Designing a nanobody against a Campylobacter DnaJ domain-containing protein

The target is a DnaJ domain-containing protein from Campylobacter.

Target sequence: KLRYEQIYDFNQKNKQENHQKQENKEFKITLEQAYEILQCQINDDFETIKKNYRKLAKEYHYDSLNSKEIPPKLLKIAQEMMRKINLAYEIIKQARGI

Starting nanobody, numbered sequentially along the chain: EVQLVESGGGVVQPGGSLRLSCVASRITVSYRIMAWYRQTPGNQRDWLATIFISGVKAYADSVKGRFTVSRDNAKNTVYLQMNSLRPEDTALYYCRDLRDDYWGQGTLVTVSS

Structure prediction before any mutation:
Amino acid sequence: KLRYEQIYDFNQKNKQENHQKQENKEFKITLEQAYEILQCQINDDFETIKKNYRKLAKEYHYDSLNSKEIPPKLLKIAQEMMRKINLAYEIIKQARGI
Amino acid sequence: EVQLVESGGGVVQPGGSLRLSCVASRITVSYRIMAWYRQTPGNQRDWLATIFISGVKAYADSVKGRFTVSRDNAKNTVYLQMNSLRPEDTALYYCRDLRDDYWGQGTLVTVSS
């Protein structure tokens, strides 16, 4: 298996600089959407939310993808999903005063 | 031993539809990132579609809007619904477990008049 840094570096090499800036500006999600992204309910305890966050983060991390014959578009989608789940997790932490 | 078995290939006319199935054994498809690829003779396998564990789906530009990946967890099966088929879709179609790099044997799709 190729290491995830090789997959990440390949995706960065193919990027056109402006796409990352645009994607960051477009990520405005509500608290309700944050729970949906983490596949959690608003009344779940925080340990459940944290567990789901870690499960999703592992799924979209480079190590979950075999680097052999992995298209750059798939790596980009995984990177975008990682950003979404990190933002969702931060929004929920802020809402709960953590 | 892990096995991925594709089926549903055949001969169809241009504009037609087919649904491919990939039945898995010894792994649970809902815990794996599953993908479809295709291959023509003398060429490398081309990625077509992926379904993530979360249910998020991704497609190659050449098939977006025409192909849909899905899964049925009760049957431990991944599907590729192929619509508006074209002669250039003629290929051997494979499913793949991206994490552990298991491949099926392939199912042949021929699109011709």

All structures and rankings here are computed predictions, not measurements.

Step 1. S54R replaces Ser54 in the binder's CDR2 loop, which hydrogen-bonds to the target's Tyr60 and, through its backbone, to Glu59. The design ranks about the same, so the starting sequence remains the baseline. Arg54 instead bonds to the backbone of target Ile37 and lies against Gln39 and Leu56, while binder Arg45 gains a salt bridge to target Glu69. The gains may simply offset the losses.

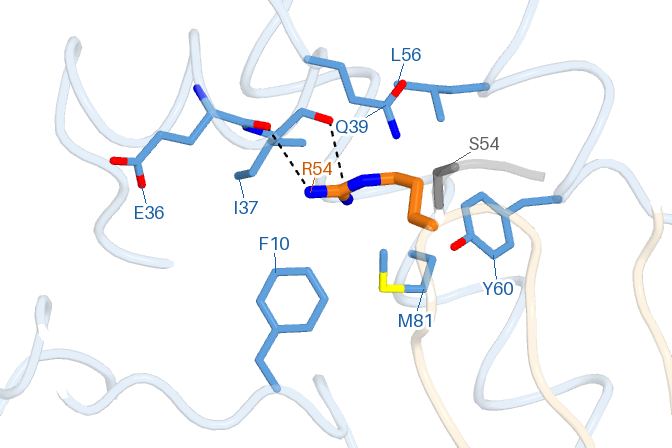
S54R, with the old side chain in gray, the new one in orange and target residues, including Ile37, Gln39, Leu56 and Tyr60, in blue. The close-ups each come from a single predicted structure, whose polar contacts are dashed; the discussion ignores those that don't recur across predictions.

Step 2. R96Y and L98A change the binder's CDR3, where Arg96 hydrogen-bonds to the target backbone at Lys68 and Glu69, and Leu98 rests on target Ile70. The pair ranks worse and is dropped. The complex cannot be modelled reliably, so the new contacts are unknown. Losing arginine's hydrogen bonds or leucine's hydrophobic bulk could be responsible.

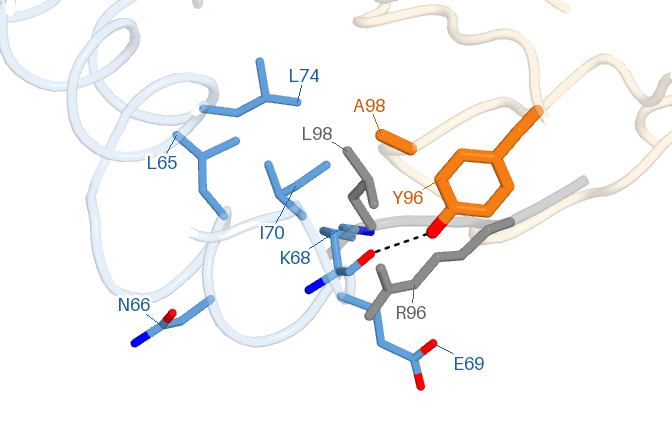
R96Y and L98A, with target Lys68, Glu69 and Ile70.

Step 3. Y59L alters the binder's Tyr59 in CDR2, whose backbone hydrogen-bonds to target Lys73. The ranking hardly moves, and the baseline stays. Leu59 keeps that bond, though the binder's framework residue Trp47 loses touch with the same lysine. A contact made by the main chain probably depends little on the side chain.

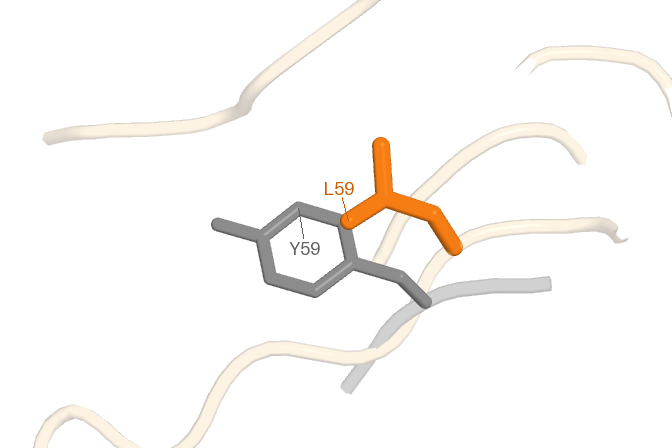
Y59L, with no target residue near enough to be shown.

Step 4. Y59W puts a larger ring in place of the same tyrosine, with its backbone bond to target Lys73. This design ranks roughly level with the baseline and is not kept. The bond survives again, and binder Lys64 no longer sits near the like charge of target Lys73. With leucine and tryptophan both tolerated, this side chain seems to matter little to the interface.

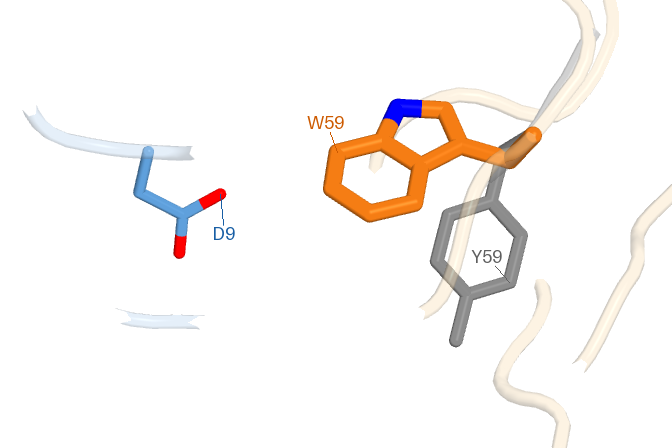
Y59W and target Asp9, with the old binder overlaid on the new pose.

Step 5. F52M and V56P come together in CDR2. The binder's Phe52 lies against target Glu59, Tyr60 and Leu74, and its Val56 touches target Met81. The result ranks worse, and both substitutions are discarded. There is no trustworthy model of the new contacts. Methionine may fill the space less well than a flat ring, or proline may distort the loop, but the effects cannot be separated.

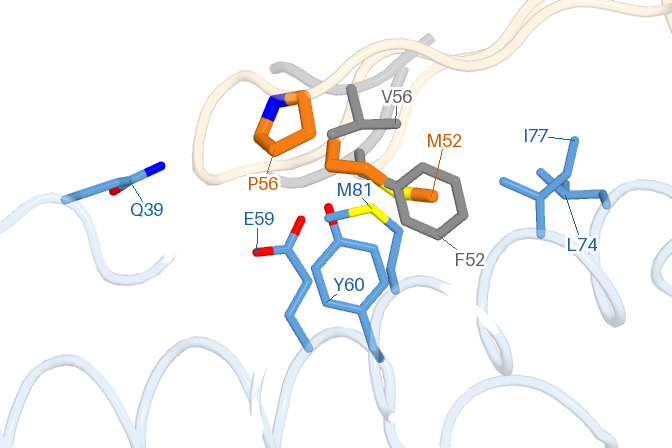
F52M and V56P, with target Glu59, Tyr60, Leu74 and Met81.

Step 6. R32K changes the binder's Arg32 in CDR1, which has no consistent target contact, and S54N changes the serine bonded to target Glu59 and Tyr60. Together they rank better and become the baseline. Lys32 forms a salt bridge with target Glu59, while Asn54 only grazes Gln39, Tyr60 and Met81. A backbone bond to Glu59 passes from binder Ile53 to Ile33, and these isoleucines gain contact with target Leu56 and Tyr60, respectively. The salt bridge is a plausible contributor, though neither substitution is tested alone.

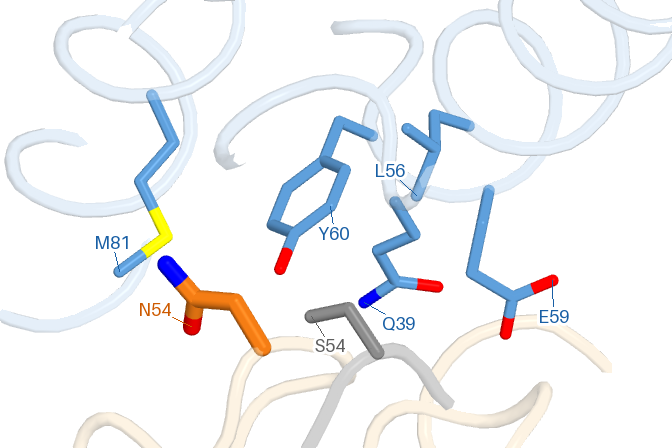
S54N, with target Gln39, Glu59, Tyr60 and Met81.

Step 7. Y31F removes the hydroxyl from the binder's Tyr31 in CDR1, which only brushes target Lys55 and Glu59. The rank is essentially unchanged, so tyrosine stays. Phe31 settles against target Gln39, Lys55 and Leu56, but that extra packing apparently adds little in this baseline.

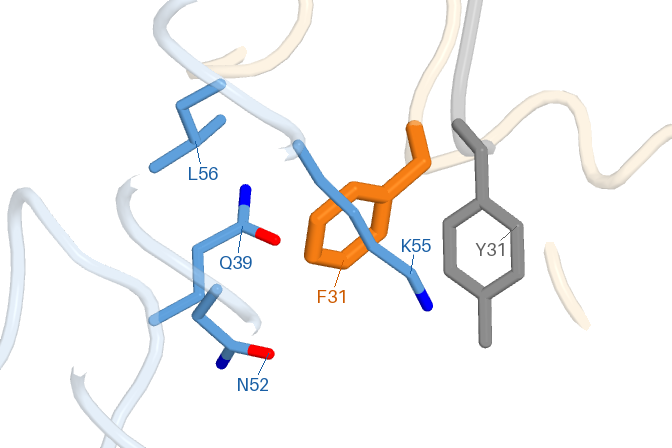
Y31F, with target Gln39, Asn52, Lys55 and Leu56.

Step 8. I53P replaces the binder's Ile53 in CDR2, which contacts target Leu56, Glu59 and Tyr60 and makes a backbone hydrogen bond to Tyr60. The design ranks better, and proline is carried forward. Pro53 keeps only the packing against Leu56 and Tyr60. In CDR1, however, Ser30 now bonds to target Gln39 through both backbone and side chain, and Tyr31 bonds to target Asn52. Binder Arg96 loses its bond to the backbone of target Lys68. A compact, rigid proline may shape CDR2 so that neighboring CDR1 sits better on the target.

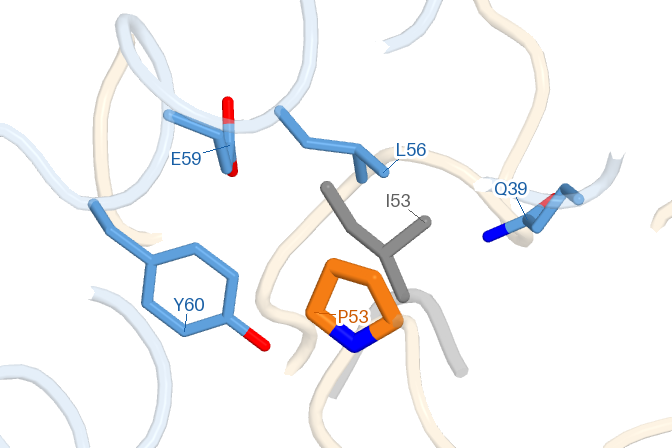
I53P, with target Gln39, Leu56, Glu59 and Tyr60.

Step 9. A58V enlarges the binder's Ala58 in CDR2, which makes only light contact with target Leu74 and Ile77. It ranks about even with the baseline, and alanine remains. Val58 presses against target Lys73 and Leu74, but binder Val56 comes away from target Met81. One hydrophobic contact seems to be traded for another.

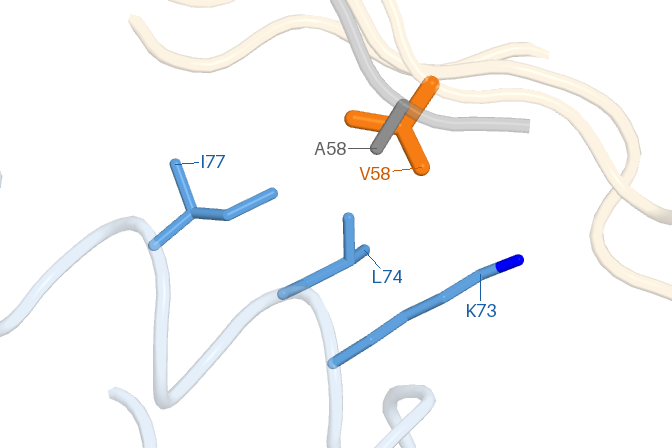
A58V, with target Lys73, Leu74 and Ile77.

Step 10. D101F swaps the binder's Asp101 in CDR3, just within reach of target Lys68, for an aromatic residue. The substitution ranks worse and is left behind. Phe101 lies against target Asn66. This polar edge of the site probably offers a hydrophobic ring little shelter, and any weak attraction between the aspartate and the lysine is gone.

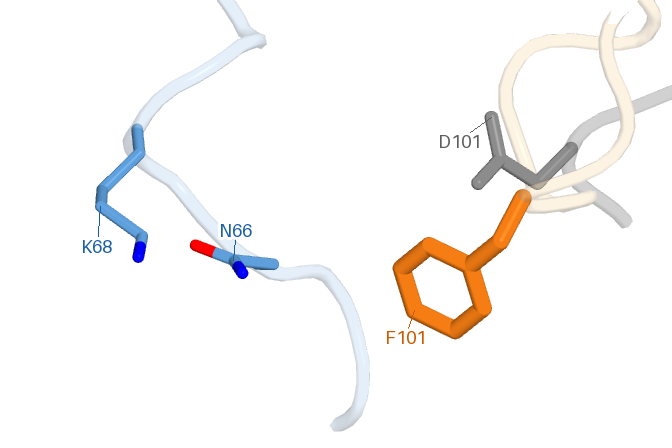
D101F, with target Asn66 and Lys68.

Step 11. P53V exchanges the binder's Pro53, nestled against target Leu56 and Tyr60, for a small branched residue. Valine ranks worse, so proline stays. Val53 touches both residues and adds a backbone bond to Tyr60. Elsewhere, binder Ser30 loses its side-chain bond to target Gln39, and binder Tyr31 and Val56 lose their packing against target Asn52 and Met81, respectively. This suggests that proline's value lies in how it positions the surrounding loops.

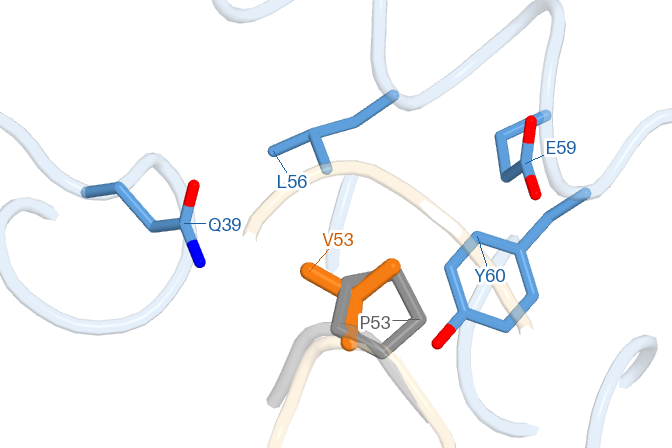
P53V, with target Gln39, Leu56 and Tyr60.

Step 12. P53D places a negative charge where the same proline meets target Leu56 and Tyr60. The design ranks far worse and is rejected. Asp53 touches and hydrogen-bonds to Tyr60 but leaves Leu56, and binder Ser30 and Tyr31 lose their hold on target Gln39. New polar links from binder Tyr37, Arg45 and Arg96 to the target's Lys68–Glu69 stretch do not compensate. A carboxylate is probably costly to bury on this hydrophobic patch.

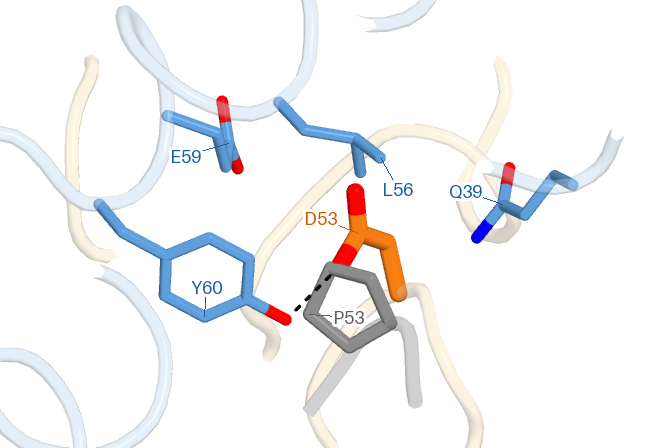
P53D, with target Gln39, Leu56, Glu59 and Tyr60.

Step 13. D97N neutralizes the binder's Asp97 in CDR3, which sits near another negative charge, target Glu59. It ranks worse, and the baseline keeps aspartate. Asn97 hydrogen-bonds to Glu59, but binder Arg99 loses its backbone bond to target Lys68. The local change looks favorable and does not explain the result. Aspartate may help hold CDR3 in shape.

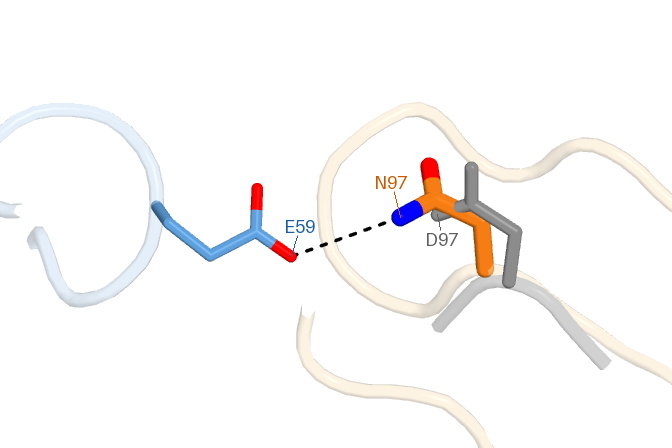
D97N, with target Glu59.

Step 14. P53R brings a long, positive side chain to the spot where binder Pro53 rests on target Leu56 and Tyr60. Against the baseline it ranks far worse and is dropped. Arg53 leaves both partners and lies beside target Lys55, a like charge. Binder Ser30 and Tyr31 again let go of target Gln39, although new polar contacts form with target Glu69 and Tyr60. Since isoleucine, valine, aspartate and arginine all trail proline, the position appears to favor rigidity and to tolerate charge of either sign especially poorly.

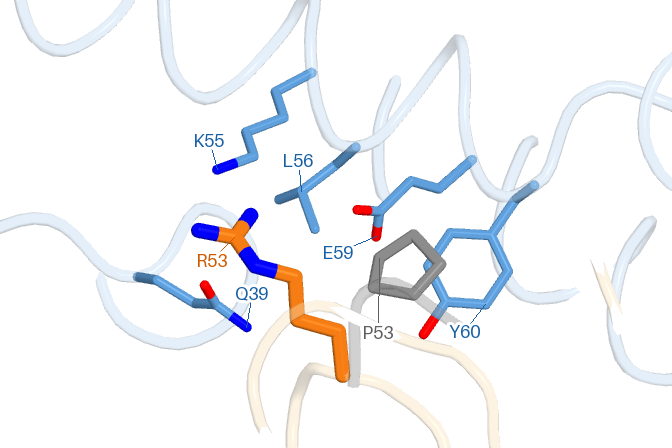
P53R, with target Gln39, Lys55, Leu56 and Tyr60.

Step 15. I33W enlarges the binder's Ile33 in CDR1, which contacts target Glu59, Tyr60 and Leu65 and bonds to Glu59 through its backbone. The variant ranks far worse, leaving isoleucine in place. Trp33 keeps the bond and reaches target Ile70, Leu74 and Ala78, but gives up Leu65. Binder Phe52 loses target Ala78, binder Trp47 loses target Lys73, and binder Arg99 switches a hydrogen bond from the target backbone at Lys58 to Glu59. The bulky ring probably crowds neighbors that already fit well.

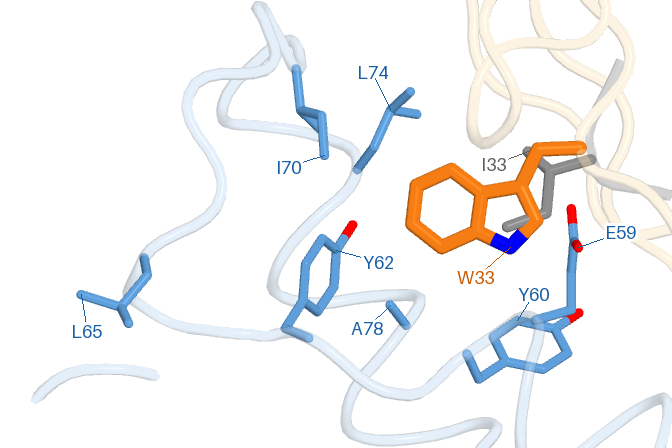
I33W, with target Glu59, Tyr60, Leu65, Ile70, Leu74 and Ala78.

Step 16. F52W widens the ring of the binder's Phe52, which now sits among target Tyr60, Leu74, Ile77 and Ala78. Tryptophan ranks far worse and is not adopted. It keeps those partners and adds target Met81, which binder Asn54 loses. Binder Ser30 also loses its side-chain bond to target Gln39, and binder Tyr31 leaves target Leu56. Despite new polar contacts elsewhere, the larger ring likely pushes CDR1 out of its preferred position.

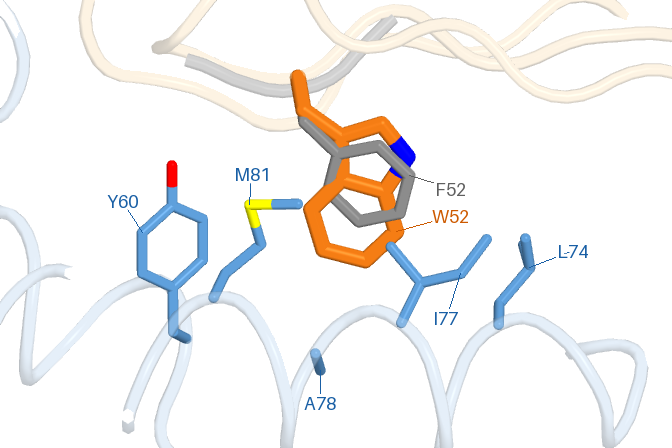
F52W, with target Tyr60, Leu74, Ile77, Ala78 and Met81.

Step 17. Y31F is applied to the current baseline, where binder Tyr31 lies against target Gln39, Asn52, Lys55 and Leu56 and hydrogen-bonds to Asn52. The design ranks better and becomes the baseline. Phe31 retains the packing without the hydrogen bond, so contacts alone do not explain the gain. The same substitution is neutral in step 7, before I53P. With the ring now more closely seated, burying a hydroxyl may cost more than its bond returns.

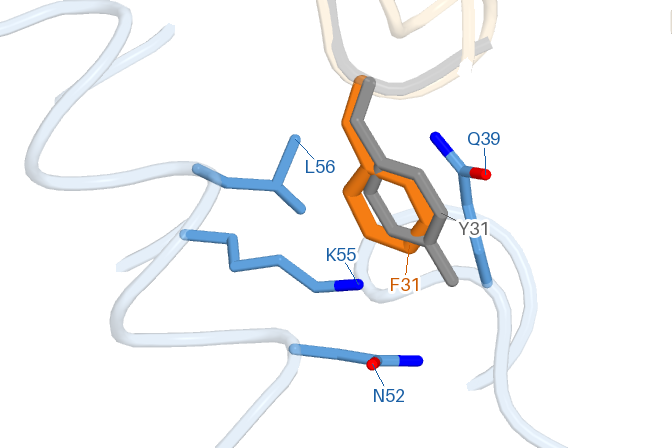
Y31F, with target Gln39, Asn52, Lys55 and Leu56.

The best design overall carries Y31F, R32K, I53P and S54N. It ranks far better than the starting nanobody, and its interface is predicted with confidence.

Final sequence: EVQLVESGGGVVQPGGSLRLSCVASRITVSFKIMAWYRQTPGNQRDWLATIFPNGVKAYADSVKGRFTVSRDNAKNTVYLQMNSLRPEDTALYYCRDLRDDYWGQGTLVTVSS

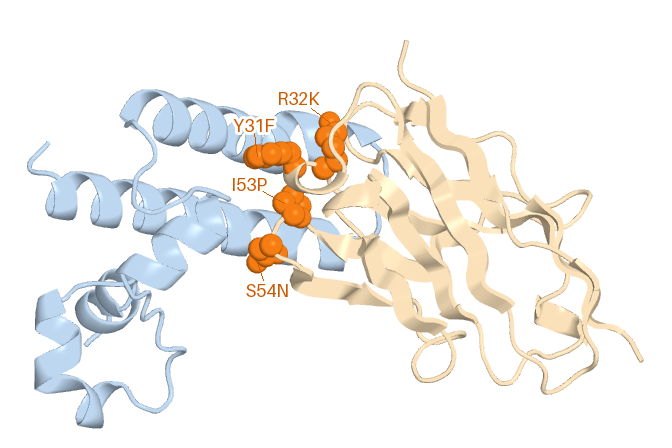
The final complex, with the target in pale blue, the binder in pale orange and the side chains changed from the start as orange spheres.

The predictions favor a binder that covers the target's hydrophobic helical surface with closely fitted side chains. In the binder, that means a rigid Pro53 against target Leu56 and Tyr60, a medium-sized Ile33 against target Tyr60 and Leu65, and Phe52 among target Tyr60, Leu74, Ile77 and Ala78. With proline in place, phenylalanine is preferred to tyrosine at binder position 31.

Polar contacts frame this core in the model. Binder Ser30 hydrogen-bonds to target Gln39, and binder Lys32 pairs with target Glu59, although the lysine's benefit is seen only together with Asn54. Farther along, the binder's Trp47 and Thr50 cover target Leu74, its Asn54 and Val56 meet Met81, its Leu98 rests on Ile70, and its Arg99 bonds to Lys58, Ser64 and Lys68. Binder positions 58 and 59 accept the substitutions tried without gaining from them.

The predictions disfavor charge at binder position 53 and tryptophan at 33 or 52 most strongly. They also go against the paired substitutions at 52 and 56 and at 96 and 98, and they favor keeping Asp97 and Asp101, even though neither makes an obviously useful contact. On this target, an added contact tends to be a poor trade when it loosens CDR1's hold on target Gln39 or displaces neighboring side chains.